# Substitutions in a nanobody against a PemK/MazF toxin

The target is a bacterial PemK/MazF family toxin from a type II toxin-antitoxin system.

Target sequence: MPVQAWRVYLIKFPLPDQPGKAITKFAVNLQEGRTIRHSPTMVCVIITTFQSAEPGKLYPTDVILTPEESGTKFGAKVLCNQIHTIDKPMIIDFKYRLSPATMREIDERLLLGVGIIKIEDLESETE

Starting nanobody, numbered sequentially along its chain: QVQLQESGGGLVQAGGSLRLSCAASGNTYSLRYMGWYRQAPGKEREFVAAIFTGGSANYADSVKGRFTISRDNAKNTVYLQMNSLKPEDTAVYYCASLVTDYWGQGTQVTVSS

Predicted starting complex, target first:
């Protein structure tokens, strides 16, 4: 299965505290072009589904997905401060494509999450 | 920076209605997921409702069917239509930008029996 940018995949996500066990997660591929095409791995961030009407604590590094975007009851968030590398065989299936606008937000929150930009840089932008 | 200003609170009899407004300013990100919380004296803050830019909404069970959250993206204004009000709905209602954790000053709603 070719891995493409802006796509959400279902993956087997290993549990570090339970060796040999994995859970199913949705993940966003962060790589594109030659980087992903020639790599045995995918660099990604995890999507976490909201479990109730109240979303809980949201962090500046989170990108919010609507119920319609994510196919979930209450919505979801992309954890842009928690970057992971998985082997491509751990990819189970392609699920859906994110919009260019949502991917731009993910790119910005990744830069924030790794400390390349500051929250002030995002808050000073005029819409 | 996000700025939020609530209005529309007041005194109303049980069974009545009120419409709260939240005039908001901020960038697209900060206004993406907007909501209302409330806090009664001596109680913890309680989630009421939230709405995404596209109009999808989430509600607390205690208000579902009685309250409706909506937004006007051209005016950057969020509304809370509160119907069938009960004395238990008495609280200060706060507008919030959930993605930035910014809050307004709040507007008092008092429901008399």
């Amino acid at each position: 299965m070719p891995v493409q940018a802006w796509r959400v995949y279902l993956i087997k996500f290993p549990l570090p505290d339970q060796p040999g066990k994995a859970i199913t997660k949705f993940a966003v591929n962060l790589q594109e072009g030659r980087t992903i095409r020639h790599s045995p791995t995918m660099v990604c961030v995890i999507i976490t589904t909201f479990q109730s009407a109240e979303p809980g604590k949201l962090y500046p590094t989170d990108v919010i997905l609507t119920p319609e975007e994510s196919g979930t009851k209450f919505g979801a968030k992309v954890l842009c401060n928690q970057i992971h590398t998985i082997d491509k065989p751990m990819i189970i299936d392609f699920k859906y494509r994110l919009s260019p606008a949502t991917m731009r937000e993910i790119d910005e929150r990744l830069l924030l999450g790794v400390g390349i930009i500051k929250i002030e840089d995002l808050e000073s932008e005029t819409e | 920076q996000v700025q939020l200003q609530e209005s529309g609170g007041g005194l109303v009899q049980a069974g009545g209605s009120l419409r709260l407004s939240c005039a908001a300013s901020g960038n697209t990100y900060s206004l993406r997921y907007m909501g209302w919380y409330r806090q009664a004296p001596g109680k913890e803050r309680e989630f009421v409702a939230a709405i995404f830019t596209g109009g999808s909404a989430n509600y607390a069970d205690s208000v579902k069917g009685r309250f409706t959250i909506s937004r006007d993206n051209a005016k950057n204004t969020v509304y809370l239509q509160m119907n069938s009000l009960k004395p238990e709905d008495t609280a200060v209602y706060y507008c919030a930008s959930l993605v930035t954790d910014y809050w307004g000053q709040g507007t008092q709603v008092t429901v008399s029996s």

Every structure and binding outcome here is predicted by computation rather than measured.

## Trial 1

What does aspartate do in place of the binder's Tyr29, a CDR1 residue that hydrogen-bonds to the backbone of target Pro60 and rests against Arg109?

Predicted affinity falls, so the starting design remains the current lead. Asp29 finds no lasting partner. Binder Tyr33 gains contact with target Leu58 and Ile64, but binder Asp101 loses its salt bridge to target Lys57. Aspartate is probably too short to reach tyrosine's partners.

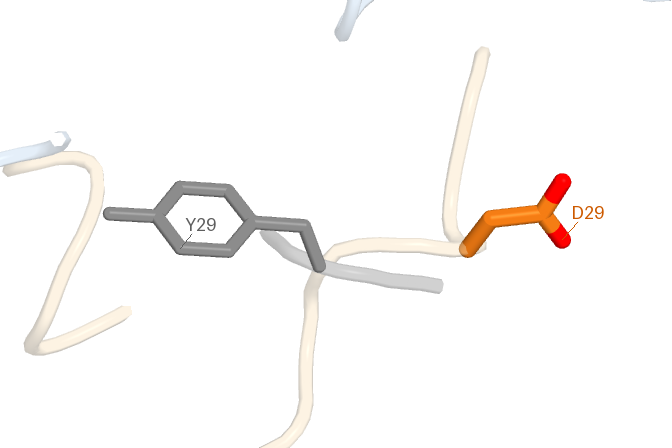
Aspartate (orange) in place of Tyr29 (gray), with the old binder overlaid on the new pose and no target residue (blue in other close-ups) near enough to draw. These views use one predicted model apiece and draw its polar contacts as dashes; the text follows the consensus of the predictions, so the two can differ.

## Trial 2

What follows from threonine in place of Tyr29, with phenylalanine in place of both Tyr33 and Tyr102? Tyr29 engages target Pro60 and Arg109, Tyr33 touches target Pro55, and Tyr102 has no stable contact.

Predicted affinity is about unchanged, and the set is dropped. Thr29 only grazes target Leu122, Phe33 meets target Phe50, Pro55, Leu58 and Ile64, and Phe102 reaches target Glu123. The salt bridge to target Lys57 disappears. Gains and losses may cancel.

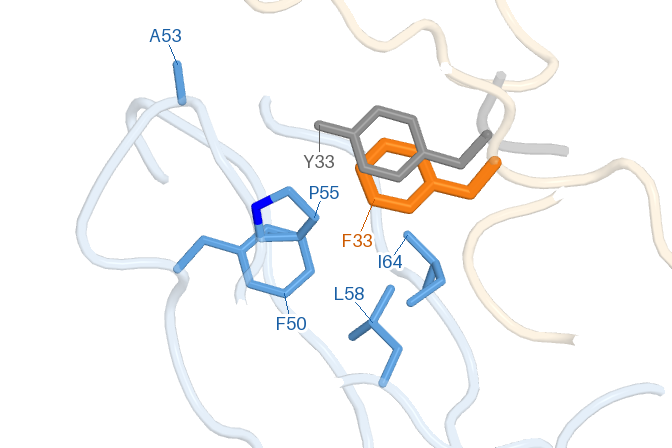
Phenylalanine in place of Tyr33, with target Phe50, Pro55, Leu58 and Ile64.

## Trial 3

How does phenylalanine fare alone in place of Tyr33, the neighbor of target Pro55?

This design is predicted to bind more tightly and becomes the current lead. Phe33 nestles among target Phe50, Pro55, Leu58 and Ile64, although binder Leu98 loses its packing against Pro55. Without a hydroxyl that needs water or a hydrogen-bond partner, the ring likely settles more easily into this nonpolar patch.

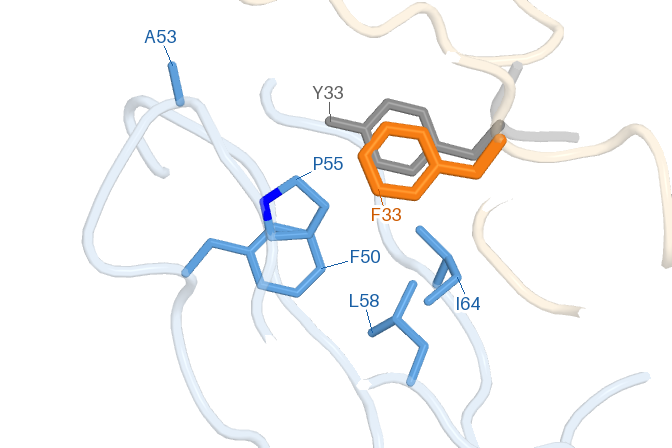
Phenylalanine in place of Tyr33, among target Phe50, Pro55, Leu58 and Ile64.

## Trial 4

What about serine in place of Thr28, which has no persistent target contact in the current lead?

The calculation has no real preference, and threonine stays. Ser28 merely brushes target Glu127, suggesting that threonine's extra methyl group matters little here.

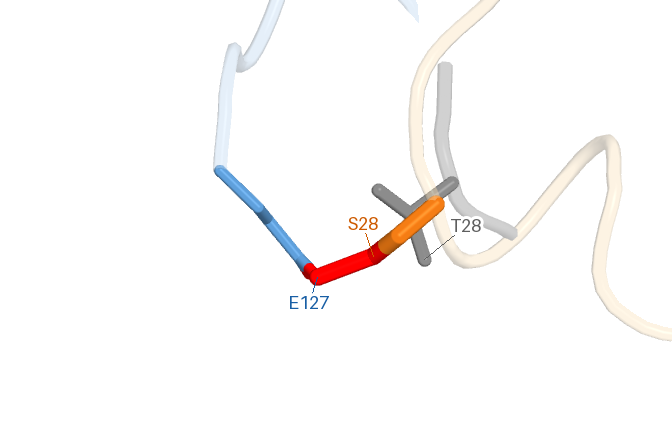
Serine in place of Thr28, near target Glu127.

## Trial 5

What happens with threonine in place of Phe52, whose CDR2 ring lies against target Ile64, Thr66 and Pro67?

Predicted affinity falls sharply, and Phe52 stays. The variant cannot be placed reliably on the target, so its contacts are unknown. A small, partly polar side chain presumably cannot cover the surface that the ring does.

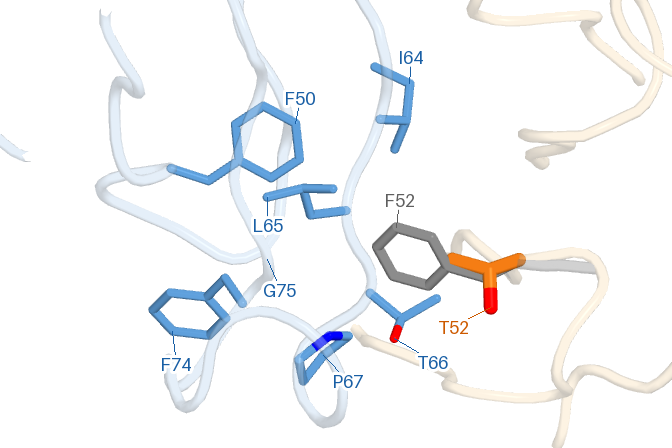
Threonine in place of Phe52, overlaid on the earlier pose beside target Ile64, Thr66 and Pro67.

## Trial 6

How does tyrosine do in place of Asn58, which touches target Ala53 and Phe74 and hydrogen-bonds to the Phe74 backbone?

The substitution is computed to be strongly unfavorable and is discarded. No trustworthy binding arrangement emerges. Asparagine's compact amide may supply a shape and hydrogen-bond geometry that tyrosine cannot reproduce.

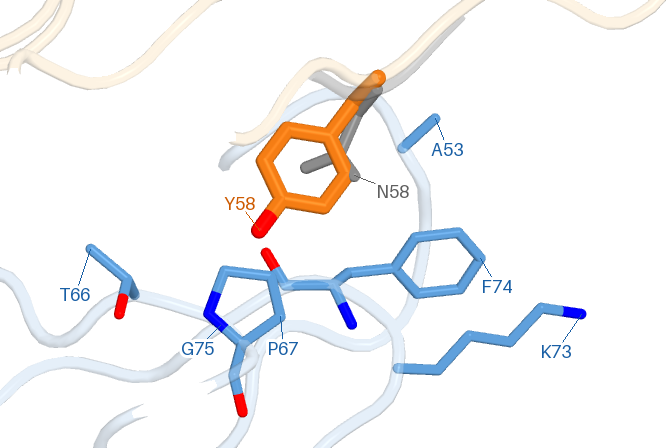
Tyrosine in place of Asn58, overlaid on the earlier pose near target Ala53, Lys73 and Phe74.

## Trial 7

What is the effect of lysine in place of Ser56, which sits against target Pro67 and hydrogen-bonds to Glu68?

The variant is predicted to bind more weakly, so serine remains. Lys56 hardly reaches target Glu68, and binder Arg32 loses its packing against target Glu105. An opposite charge on a long, flexible chain seems a poor exchange for serine's close fit.

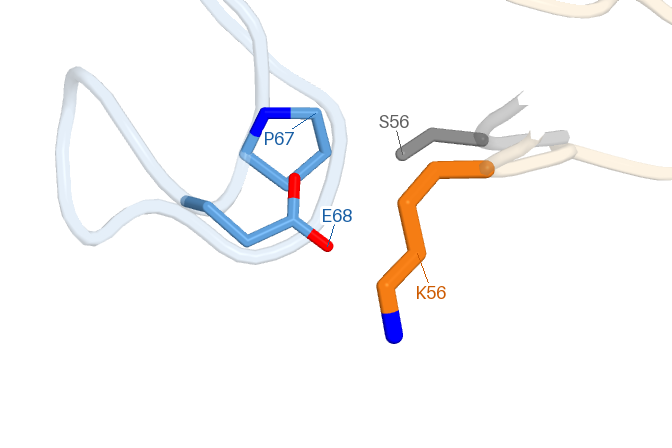
Lysine in place of Ser56, with target Pro67 and Glu68.

## Trial 8

What comes of proline in place of Arg32, serine in place of Thr53 and threonine in place of Asn58? Arg32 forms a salt bridge with target Glu105, Thr53 has no regular partner, and Asn58 holds target Ala53 and Phe74.

The combination is heavily disfavored by the calculation and is dropped. Its position on the target is uncertain. Proline removes a charge and constrains the backbone, while threonine lacks asparagine's amide; either could contribute.

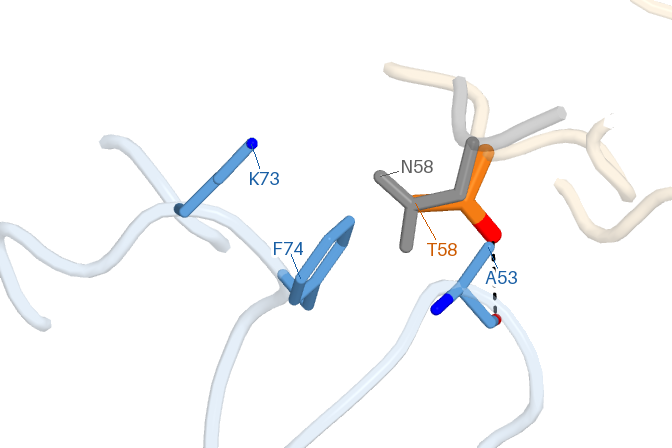
Threonine in place of Asn58, with target Ala53, Lys73 and Phe74.

## Trial 9

How does the binder respond to leucine in place of Tyr29, isoleucine in place of Asn58 and threonine in place of Asp101? Here Tyr29 hydrogen-bonds to the target backbone at Tyr59, Pro60 and Asp62, Asn58 does so at Phe74, and Asp101 pairs with target Lys57.

Predicted affinity falls steeply, and none is kept. The modeled complex is too uncertain to show contacts. Removing several polar anchors at once is a plausible cause, though their shares cannot be separated.

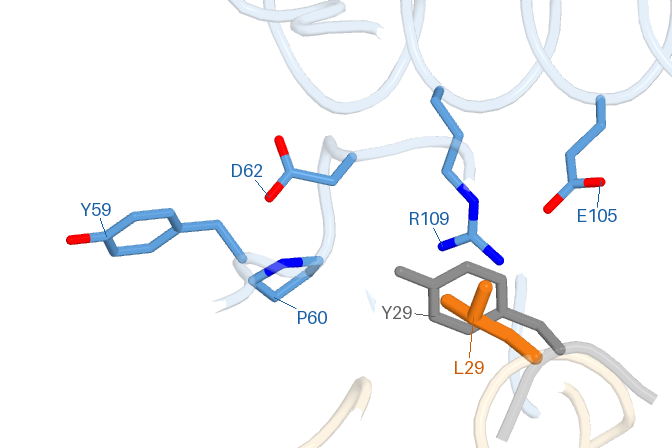
Leucine in place of Tyr29, overlaid on the earlier pose near target Tyr59, Pro60, Asp62 and Arg109.

## Trial 10

What does glutamine do in place of Asp101, the CDR3 salt-bridge partner of target Lys57?

The result is inferior by the score, so aspartate stays. Gln101 only skims target Gly56, Lys57 and Leu58, and binder Asn27 loses its hydrogen bond to the backbone of target Leu122. The neutral amide apparently cannot replace the charge pairing.

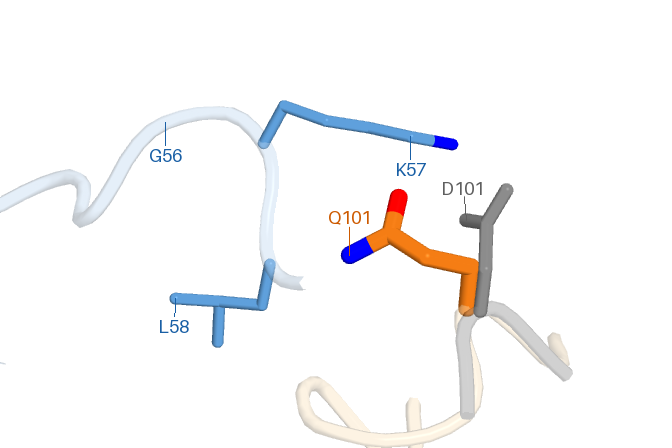
Glutamine in place of Asp101, beside target Gly56, Lys57 and Leu58.

## Trial 11

What results from serine in place of Thr28, lysine in place of Arg32 and threonine in place of Gly54? Of the old residues, only Arg32 has a steady partner, target Glu105.

Predicted affinity rises, and all three substitutions enter the current lead. Lys32 keeps the salt bridge while also touching target Ile64 and hydrogen-bonding to its backbone. Thr54 rests on target Thr66 and hydrogen-bonds to Glu68, whereas Ser28 stays free. Since Ser28 alone makes little difference, the gain probably comes from Lys32, Thr54 or both.

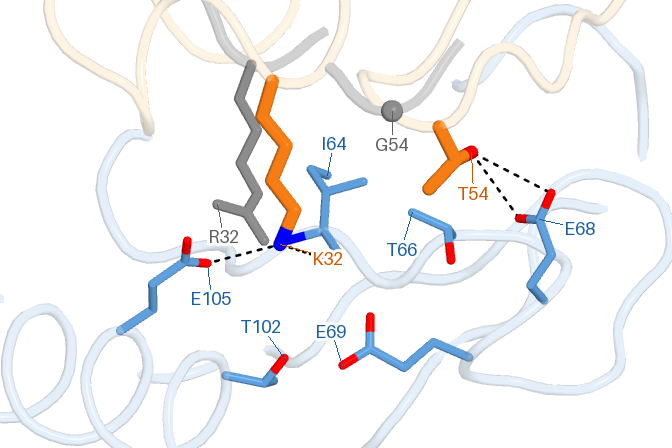
Lysine in place of Arg32 and threonine in place of Gly54, with target Ile64, Thr66, Glu68 and Glu105.

## Trial 12

What about tyrosine in place of Phe33, glycine in place of Thr54 and threonine in place of Asp101? The old residues meet, respectively, the target's nonpolar patch, its Thr66 and Glu68, and its Lys57.

This design is predicted to bind more weakly and is set aside. Tyr33 hydrogen-bonds to the backbone of target Ala53 but retains only Pro55 from the patch. Gly54 and Thr101 have no lasting contacts. These losses seem to outweigh gains elsewhere, including a salt bridge from binder Lys32 to target Glu69.

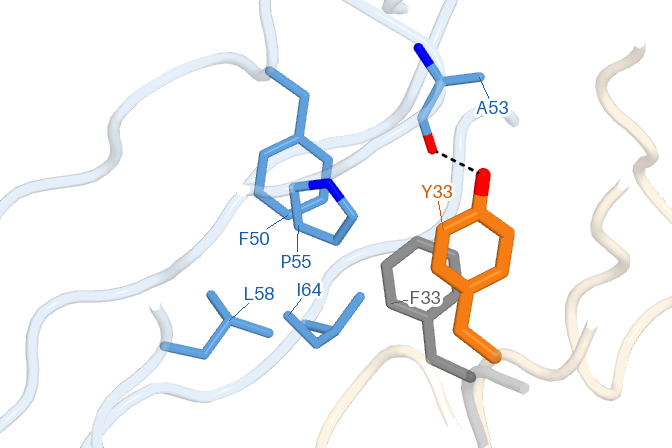
Tyrosine in place of Phe33, with target Phe50, Ala53, Pro55, Leu58 and Ile64.

## Trial 13

What happens with leucine in place of Ser30, aspartate in place of Phe52 and phenylalanine in place of Tyr102? Ser30 has no steady partner, Phe52 covers target Ile64, Thr66 and Pro67, and Tyr102 grazes target Glu123.

The variant is far inferior by the score and is rejected. No dependable pose is found. Loss of the Phe52 ring is the likeliest cause, given trial 5, although the other substitutions may contribute.

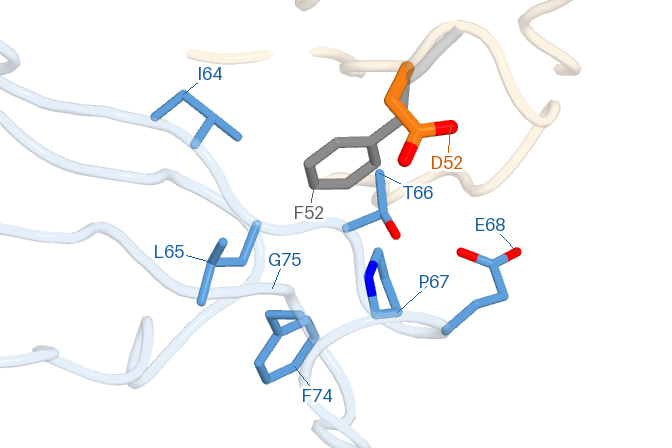
Aspartate in place of Phe52, overlaid on the earlier pose near target Ile64, Thr66, Pro67 and Glu68.

## Trial 14

How does tyrosine in place of Asn58 fare in the current lead, where asparagine still engages target Ala53 and Phe74?

Again it is strongly disfavored by the calculation, and Asn58 stays. The binder has no credible placement, suggesting that the substitutions from trial 11 do not relax the need for asparagine's fit.

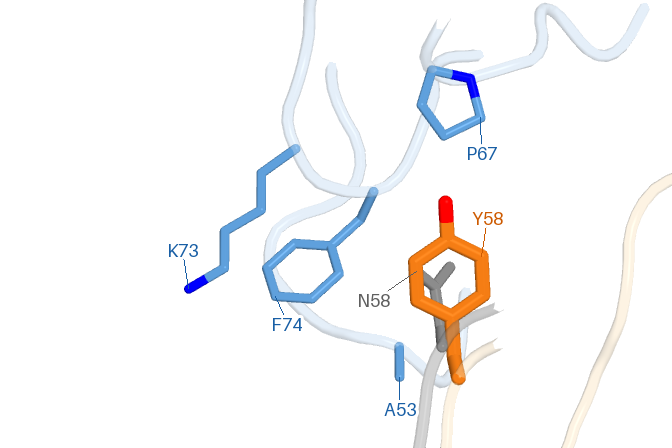
Tyrosine in place of Asn58, with target Ala53, Pro67, Lys73 and Phe74.

## Trial 15

What follows from valine in place of Thr54, aspartate in place of Ser56 and phenylalanine in place of the binder's Tyr59? Thr54 and Ser56 both hydrogen-bond to target Glu68, while Tyr59 brushes target Ala53.

Predicted affinity falls greatly, and the current lead stands. Val54 still touches target Thr66 but loses the hydrogen bond. Asp56 rests on target Pro67 and bonds to the Glu68 backbone, yet brings its negative charge close to that glutamate. Phe59 sits much as tyrosine did. Repulsion and the lost hydroxyls near Glu68 are likely causes.

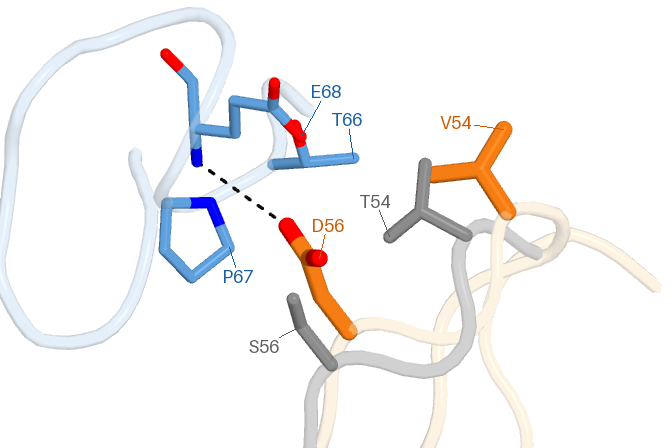
Aspartate in place of Ser56 and valine in place of Thr54, with target Thr66, Pro67 and Glu68.

## Trial 16

What comes of leucine in place of Tyr29, serine in place of Asn58 and aspartate in place of Tyr102? Tyr29 engages target Pro60, Asp62 and Arg109, Asn58 holds target Ala53 and Phe74, and Tyr102 skims target Glu123.

The set is computed to be highly unfavorable and is dropped. Leu29 touches target Glu105 instead, Ser58 bonds to the backbone of target Ala53 but loses Phe74, and Asp102 has no stable partner. Losing the original backbone hydrogen bonds may explain much of the decline.

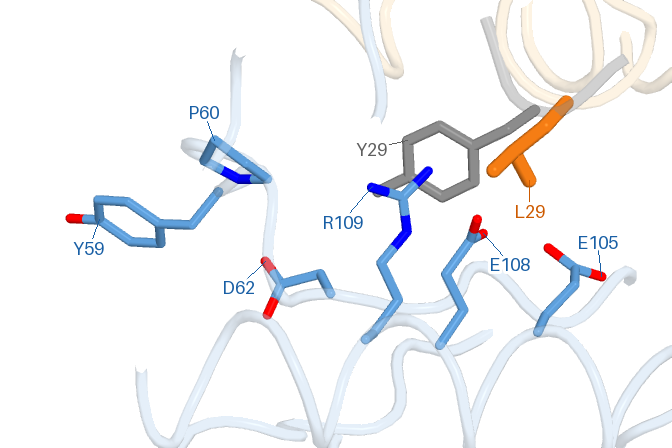
Leucine in place of Tyr29, near target Pro60, Asp62, Glu105 and Arg109.

## Trial 17

What does phenylalanine do in place of Leu98, which lightly touches target Pro55 and Leu58?

Predicted affinity holds about level, and leucine stays. Binder Phe98 and Phe47 now lean on target Pro55, while binder Gln1 and Asn27 lose contact with target Thr126. These changes may offset each other.

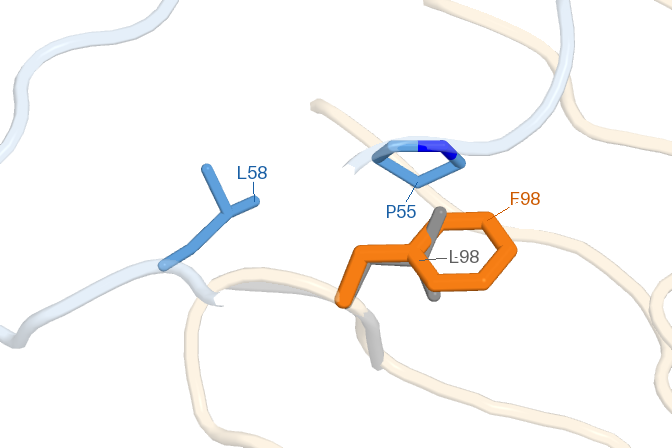
Phenylalanine in place of Leu98, beside target Pro55 and Leu58.

## The final design and the target's preferences

The best design overall comes from trial 11: QVQLQESGGGLVQAGGSLRLSCAASGNSYSLKFMGWYRQAPGKEREFVAAIFTTGSANYADSVKGRFTISRDNAKNTVYLQMNSLKPEDTAVYYCASLVTDYWGQGTQVTVSS

It carries Ser28, Lys32, Phe33 and Thr54 and is predicted to bind much more tightly than the starting nanobody, with moderate confidence in the modeled interface.

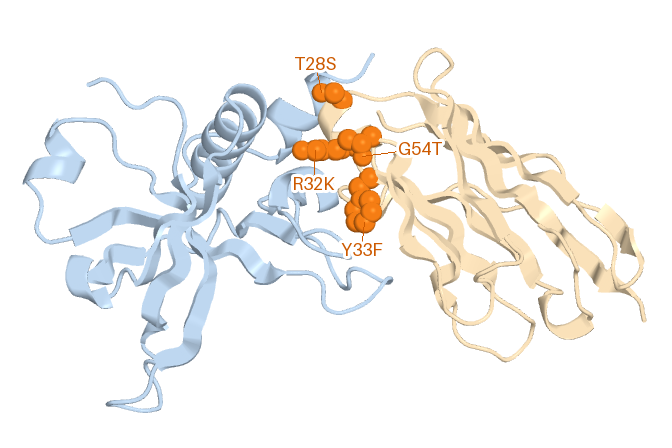
The final complex, with the target pale blue, the binder pale orange and the substituted side chains as orange spheres.

The predictions favor nonpolar rings at two binder positions: Phe33 against target Phe50, Pro55, Leu58 and Ile64, and Phe52 across target Ile64, Thr66 and Pro67. They also favor keeping Tyr29 and Asn58, whose side chains hydrogen-bond to the target backbone.

Around these anchors, the preferred design offers small hydroxyl side chains at 54 and 56 to target Glu68, a positive charge at 32 to target Glu105, and a negative charge at 101 to target Lys57. The support for Lys32 and Thr54 is joint, since neither is tested alone. Positions 28 and 98 appear to tolerate the substitutions tried.

The predictions argue against removing the ring at 52, replacing Asn58, restoring the hydroxyl at 33, neutralizing Asp101, or putting aspartate at 29 or a charged side chain at 56.